# Mutating a minibinder against an ArsR-type helix-turn-helix protein

The target is a bacterial HTH arsR-type domain-containing protein: MQLEEVAKALKELGHPTRLFIFKHLVKAGEQGLPVGDLQKQLGIPASTLSHHISALVSVGLVKQNRESRTLMCVSQYEILEAIIEFLREECCVNSKK

The starting design is a 69-residue minibinder: RLLVEYKEGNIYSLDMEKGDVKFGIVISFDDDGIILGLYNLNDMSDDQVIYNNPSEEQVKEFVELIESI

In silico complex, binder last:
């Protein structure tokens, strides 16, 4: 990932509501959670939730999958791992004995 | 009709309804500028209209989209 992409993703995660969403989706694993369940847990209006989810989707941290009549939100854990690898990249190469 | 008016920090949200159409209007202010969002609340995976740091013309387009509902 490029520096700008990593910076944008971290900025979006830096909001408490979006961090809450992402953590719950990571915990839910590959199946994710229905958008309705996220809304119920957060206690926020649909427009506010749509805004936060759109921000997470825009940086690739969340993907939406329609399963029949249910909209599922799924974390893209691979993107989080790519961010971590960007930060770890060349870690300690300049360390001295 | 206005269903909900909500504020979360610098995020201002209105949940609206007209007939069978439920839609959300969001204005968000942050360090990078202003975001205007129009969201389909009947299907949150549907097309969303989002402007980042809109021009005056884009603001007019946003208002016109809302009025056309």
């Amino acid at each position: 990932m490029q520096l700008e992409e990593v910076a944008k993703a971290l900025k979006e995660l830096g909001h408490p509501t979006r961090l809450f969403i992402f953590k719950h989706l990571v915990k839910a694993g590959e199946q994710g959670l229905p958008v309705g369940d996220l809304q119920k847990q957060l206690g926020i209006p649909a427009s506010t939730l749509s805004h936060h989810i759109s921000a997470l989707v825009s940086v690739g941290l969340v993907k939406q999958n329609r399963e029949s009549r249910t909209l599922m939100c799924v974390s893209q854990y691979e993107i989080l791992e790519a961010i971590i690898e960007f930060l770890r990249e060349e870690c300690c190469v300049n360390s001295k004995k | 009709r206005l269903l909900v008016e909500y504020k979360e920090g610098n995020i201002y949200s209105l949940d609206m309804e007209k007939g069978d159409v439920k839609f959300g209007i969001v204005i968000s202010f942050d360090d990078d500028g202003i975001i205007l969002g129009l969201y389909n609340l009947n299907d949150m995976s549907d097309d969303q209209v989002i402007y980042n740091n809109p021009s005056e013309e884009q603001v007019k387009e946003f208002v016109e989209l809302i009025e056309s509902i």

The binder lays its strands across the target's P45 and the helical stretch from A46 to S54. On one side, acidic binder residues meet the target's K11. On the other, a binder loop reaches toward the target's V35, R66 and L71.

Every structure and binding outcome here is a prediction from modeled complexes, not a measurement. Each candidate is built on the baseline, the best design so far, and compared with it.

## N10D/D43E

What comes of adding one acid and lengthening another? Predicted affinity increases, and this candidate becomes the baseline. Both mutations sit in loops: position 10 has no steady target contact either way, and E43 keeps the salt bridge to the target's R66.

Elsewhere, binder S28 gains packing and a hydrogen bond with the target's H51, while binder S45 loses its hold on R66 and L71. Binder D30 also moves near the target's like-charged E12. These mixed shifts single out neither mutation.

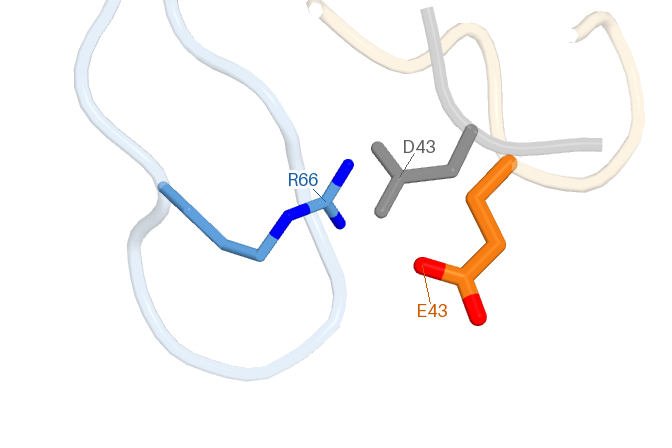
D43E beside the target's R66, with the old side chain in gray, the new one in orange and target residues in blue. Each close-up shows one of several predicted models, with close polar atoms joined by dashes; the text follows the consensus of the predictions, so the two can differ.

## Y6F

Does Y6 need its hydroxyl? Predicted affinity decreases sharply without it. This first-strand tyrosine packs against the target's I44, P45 and T48, and the phenylalanine version has no reliable modeled placement. Y6 shows no hydrogen bond to the target, so the contacts don't explain this sensitivity.

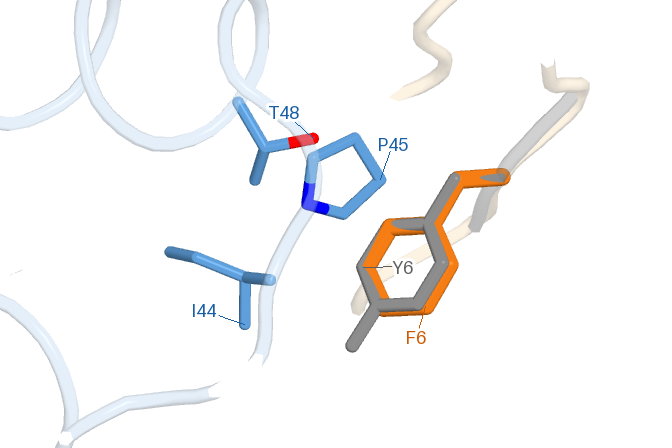
Y6F with the target's I44, P45 and T48.

## Y6M/D46M

How do two methionines fare? They bring a large decrease in predicted affinity and leave the binding position uncertain. Loop residue D46 only grazes the target's Q64 and L71. Y6 has more to lose, and a flexible chain may substitute poorly for its flat ring, though the mutations aren't separated here.

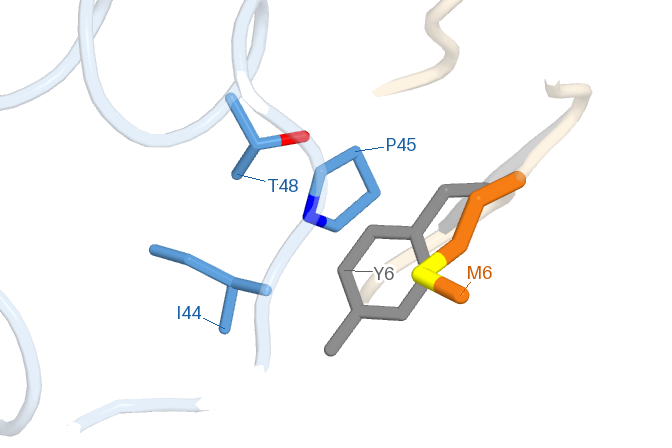
Y6M near the target's I44, P45 and T48.

## S13N/Y39Q/S45E

What about three polar replacements? Predicted affinity decreases steeply, and no trustworthy complex emerges. In the baseline, binder S13 hydrogen-bonds to the target's T48, and binder S45 merely brushes R66 and L71. Binder Y39, on the fourth strand, packs against the target's S50 and H51 and hydrogen-bonds to H51. Glutamine can hydrogen-bond but lacks the ring, one possible cause among several.

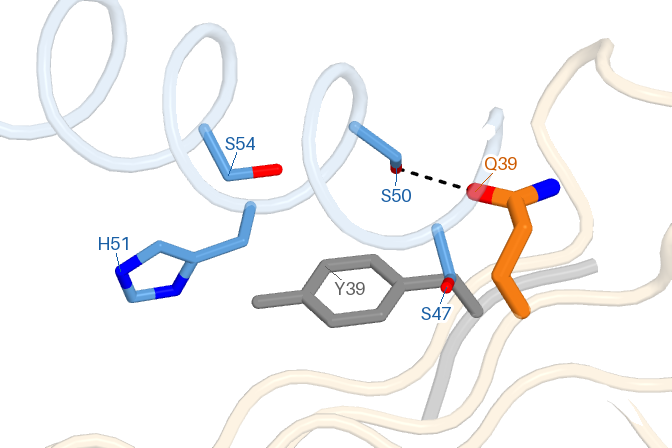
Y39Q with the target's S47, S50, H51 and S54.

## Y39F

Is the ring alone enough at position 39? Here predicted affinity decreases greatly, with no dependable binding arrangement. Phenylalanine cannot make tyrosine's hydrogen bond to the target's H51, suggesting that this position needs both ring and hydroxyl.

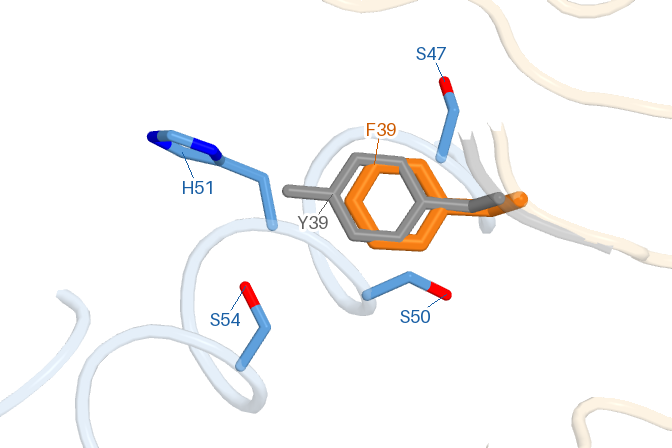
Y39F facing the target's S47, S50, H51 and S54.

## M44W

Is there room for tryptophan in the loop? Predicted affinity increases, making this the new baseline. Binder M44 packs against the target's V35 and A46, and W44 keeps both while reaching G36, Q39, L49 and L71. The broad indole ring probably covers this largely nonpolar patch more fully. Binder D30 also ends its close approach to the target's E12.

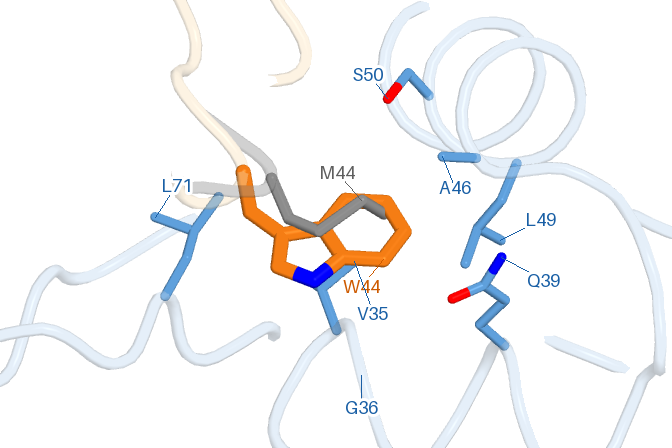
M44W among the target's V35, G36, Q39, A46, L49, S50 and L71.

## D32Q/I35H/Q48N

Can three separate contacts change together? The result is a large decrease in predicted affinity, with the binder's placement unresolved. Glutamine cannot form loop residue D32's salt bridge to the target's K11. Histidine adds polarity where binder I35 packs against the target's H51, and asparagine shortens binder Q48, which hydrogen-bonds to the target's S54. Any of these could contribute.

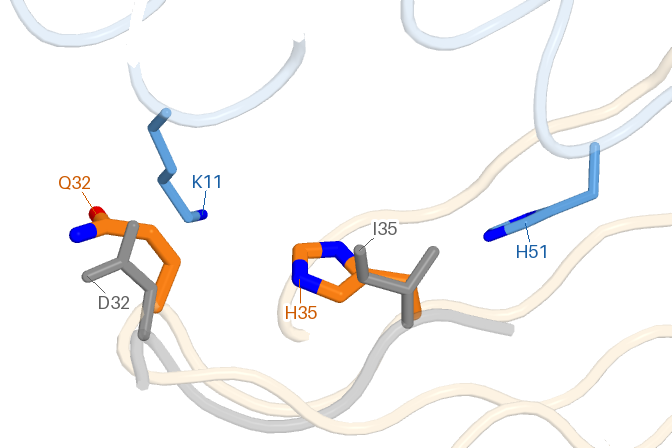
D32Q and I35H with the target's K11 and H51.

## Y6S/E8S/S13V

What if the first two strands carry these small side chains? Predicted affinity decreases heavily, and the modeled complex is unreliable. The serines remove Y6's ring and the carboxylate of E8, which hydrogen-bonds to the target's T17 and H52. Valine lacks the hydroxyl that binder S13 offers the target's T48. With so much removed, no single cause stands out.

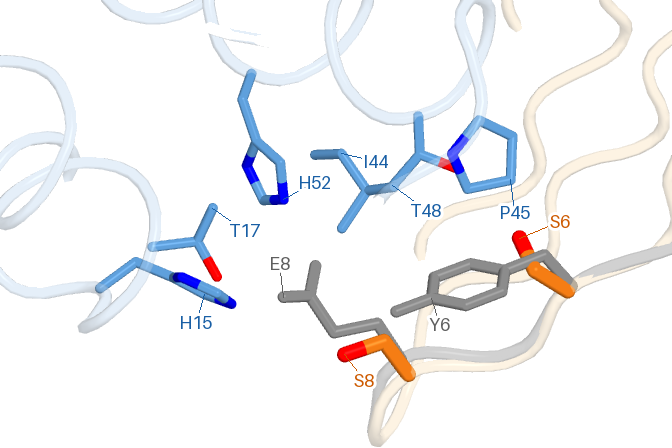
Y6S and E8S overlaid on the baseline complex, near the target's H15, T17, I44, P45, T48 and H52.

## M16Y/S28N/D46K

How does a loop charge reversal fare alongside two strand mutations? Predicted affinity increases, and all three carry into the baseline. K46 packs against the target's Q64 and L71, where D46 only skimmed Q64, plausibly because lysine reaches farther. Binder N28 keeps the hydrogen bond to the target's H51 but loses the packing, and position 16 still has no steady contact.

Binder E43 gains a salt bridge to the target's R69 and binder E8 packs against H15, while binder D15 loses a hydrogen bond to the target's A46 backbone. The credit belongs to the set.

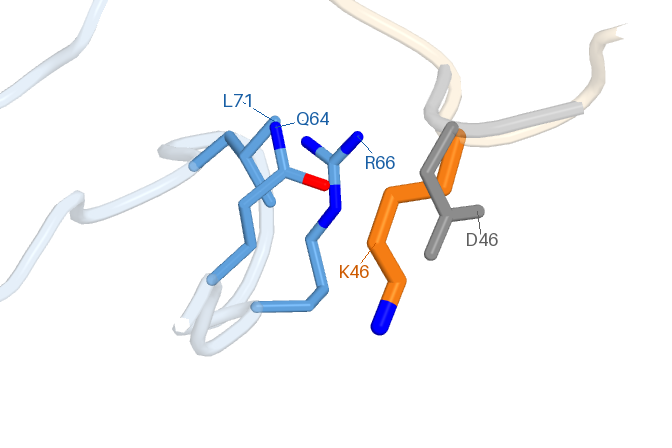
D46K beside the target's Q64, R66 and L71.

## W44D

Could an acid work at position 44, near the target's arginines? Predicted affinity decreases sharply. D44 keeps a backbone hydrogen bond to the target's R66 but loses all of tryptophan's packing, and binder E43 loses its own backbone bond to R66. Binder N28 picks up packing on the target's H51, evidently too little to compensate. Together with M44W, this suggests that the patch rewards nonpolar bulk.

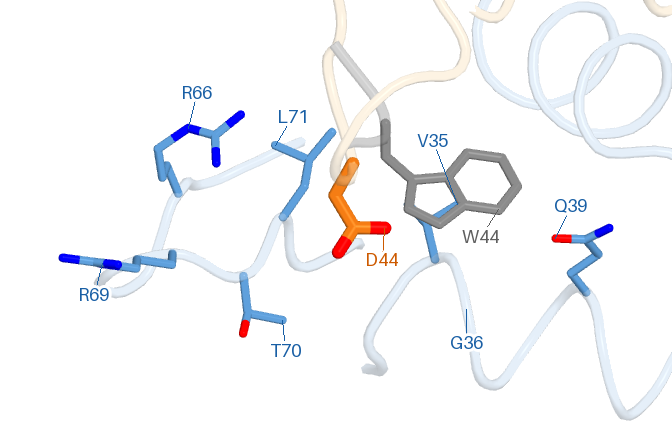
W44D with the target's V35, G36, Q39, R66, R69, T70 and L71.

## Y39G/L41P

What do glycine and proline do here? Predicted affinity decreases by a wide margin, and no convincing placement remains. Glycine strips away binder Y39's ring and hydroxyl. Proline replaces the loop leucine that packs against the target's A46 and S47, and both new residues may disturb the backbone.

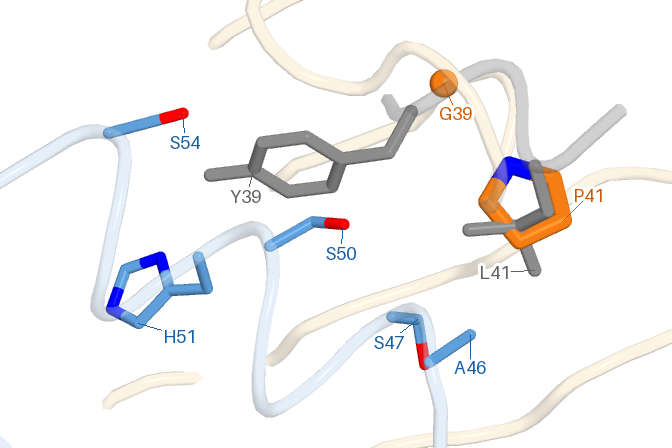
Y39G and L41P near the target's A46, S47, S50, H51 and S54.

## D32E/I35Q/Q48K

What if position 32 stays acidic while 35 and 48 change? A large decrease in predicted affinity follows. E32 preserves the packing and salt bridge with the target's K11. However, binder Q35 hardly reaches the target's H51, and binder K48 rests against S54 without glutamine's hydrogen bond.

The binder also loses N28's bond to H51, E43's bridge to R69 and W44's packing on G36. The contacts point toward positions 35 and 48 without isolating either.

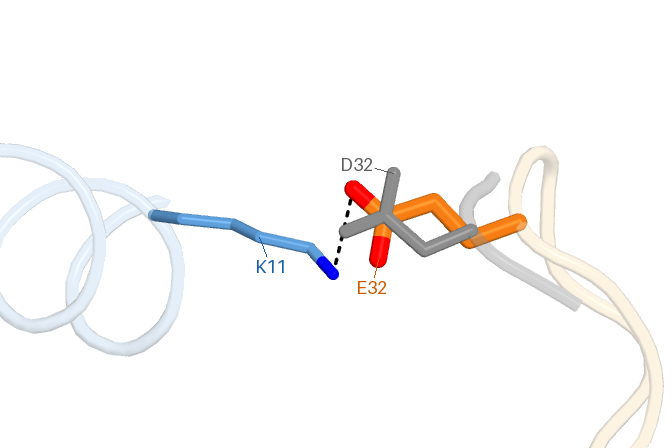
D32E beside the target's K11.

## V4E/K46V/I50E

How do two strand glutamates and a loop valine behave? Predicted affinity decreases strongly, and the binder docks differently. None of the new residues holds a steady contact. Previously, binder V4 packed against the target's P45, K46 lay against Q64 and L71, and I50 grazed S54. A charge may suit the proline surface poorly, but the changed docking obscures individual effects.

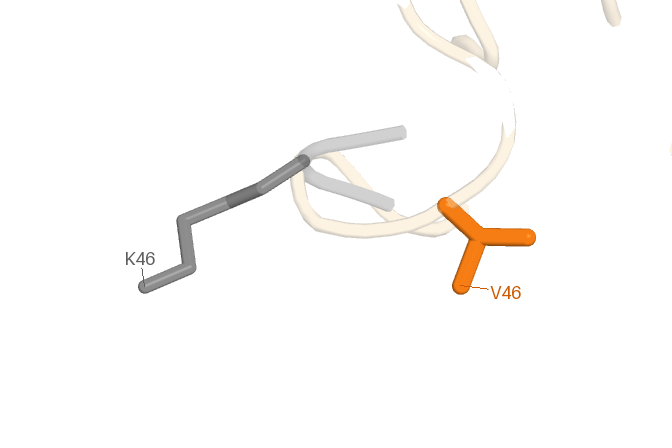
K46V with the two binders superimposed and no target residue near enough to draw.

## Y6R

Can arginine stand in for Y6? Predicted affinity decreases dramatically, leaving no credible complex. Its charge may be a poor match for the target's I44 and P45, but since neutral phenylalanine also fares badly, the preference seems specific to tyrosine.

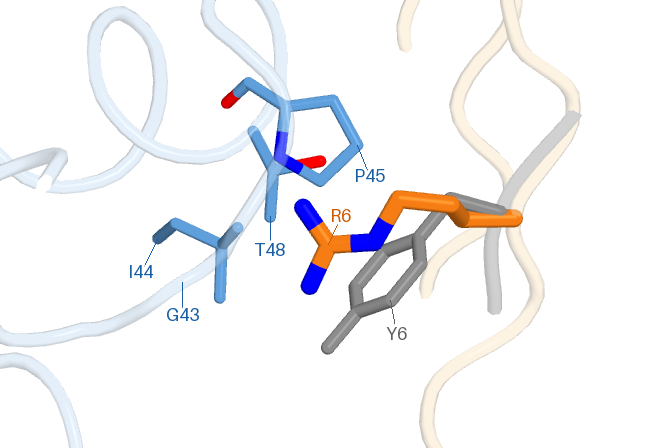
Y6R overlaid on the baseline complex, near the target's G43, I44, P45 and T48.

## S13L/D30E/Q48Y

Will larger side chains fit at these polar contacts? Predicted affinity decreases severely, and the binder's position is uncertain. Leucine cannot make binder S13's hydrogen bond to the target's T48. Glutamate lengthens binder D30, which pairs with K11, and tyrosine puts a ring where binder Q48 bonds to S54. Crowding is plausible, but the responsible mutation is unknown.

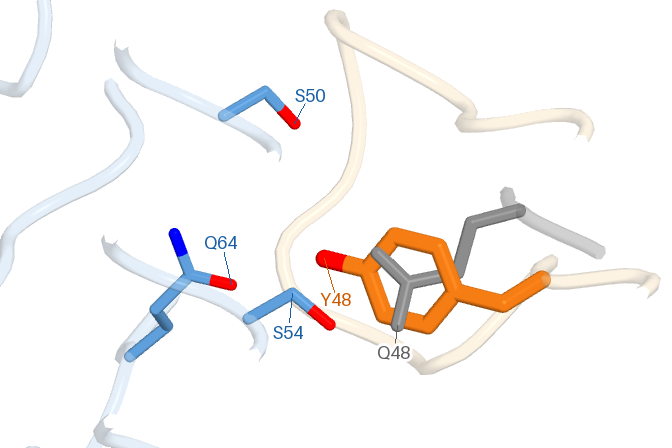
Q48Y with the target's S50, S54 and Q64.

## D15Y

What does an aromatic ring do at position 15? It causes a large decrease in predicted affinity and a different docking arrangement. Binder D15, on the second strand, hydrogen-bonds to the target's S47, whereas Y15 finds no steady partner. A compact acid probably suits this spot better than a bulky ring.

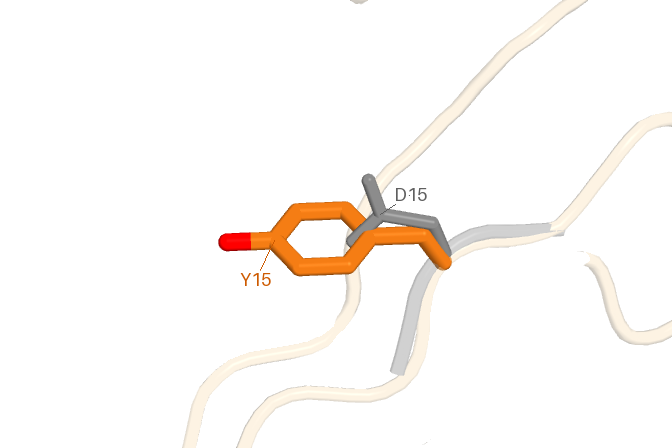
D15Y with the two binders superimposed and no target residue within drawing range.

## What this target wants from a binder

The best design carries N10D/M16Y/S28N/D43E/M44W/D46K: RLLVEYKEGDIYSLDYEKGDVKFGIVINFDDDGIILGLYNLNEWSKDQVIYNNPSEEQVKEFVELIESI

Its predicted affinity is far higher than the starting design's, and its interface is modeled with confidence.

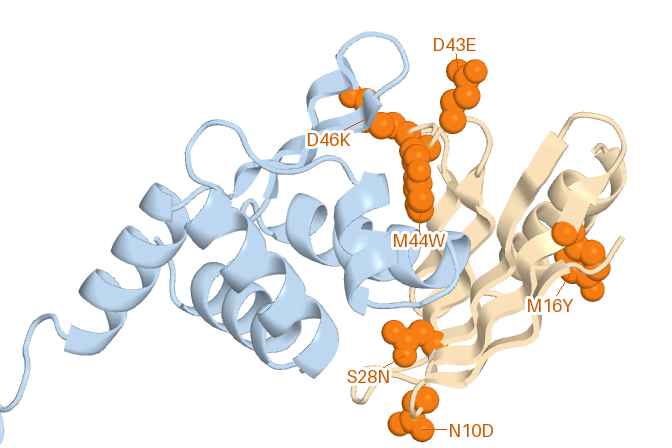
The final complex, with the target in pale blue, the binder in pale orange and side chains that differ from the start as orange spheres.

The predictions most clearly favor tyrosine at binder position 6 against the target's I44, P45 and T48, tyrosine at 39 against S50 and H51, and D15 beside S47. At binder position 44 they favor a large nonpolar ring over the target's V35, L49 and L71.

Other preferences are less certain because they rest on combined mutations. The favored binder keeps E8, S13, N28 and Q48 for hydrogen bonds, and V4, I35, L41 and K46 for packing. It places acids at 30 and 32 opposite the target's K11, and at 43 near R66 and R69.

The models argue against replacing either interface tyrosine, even with phenylalanine, and against an acid at binder position 44 or a bulky ring at 15.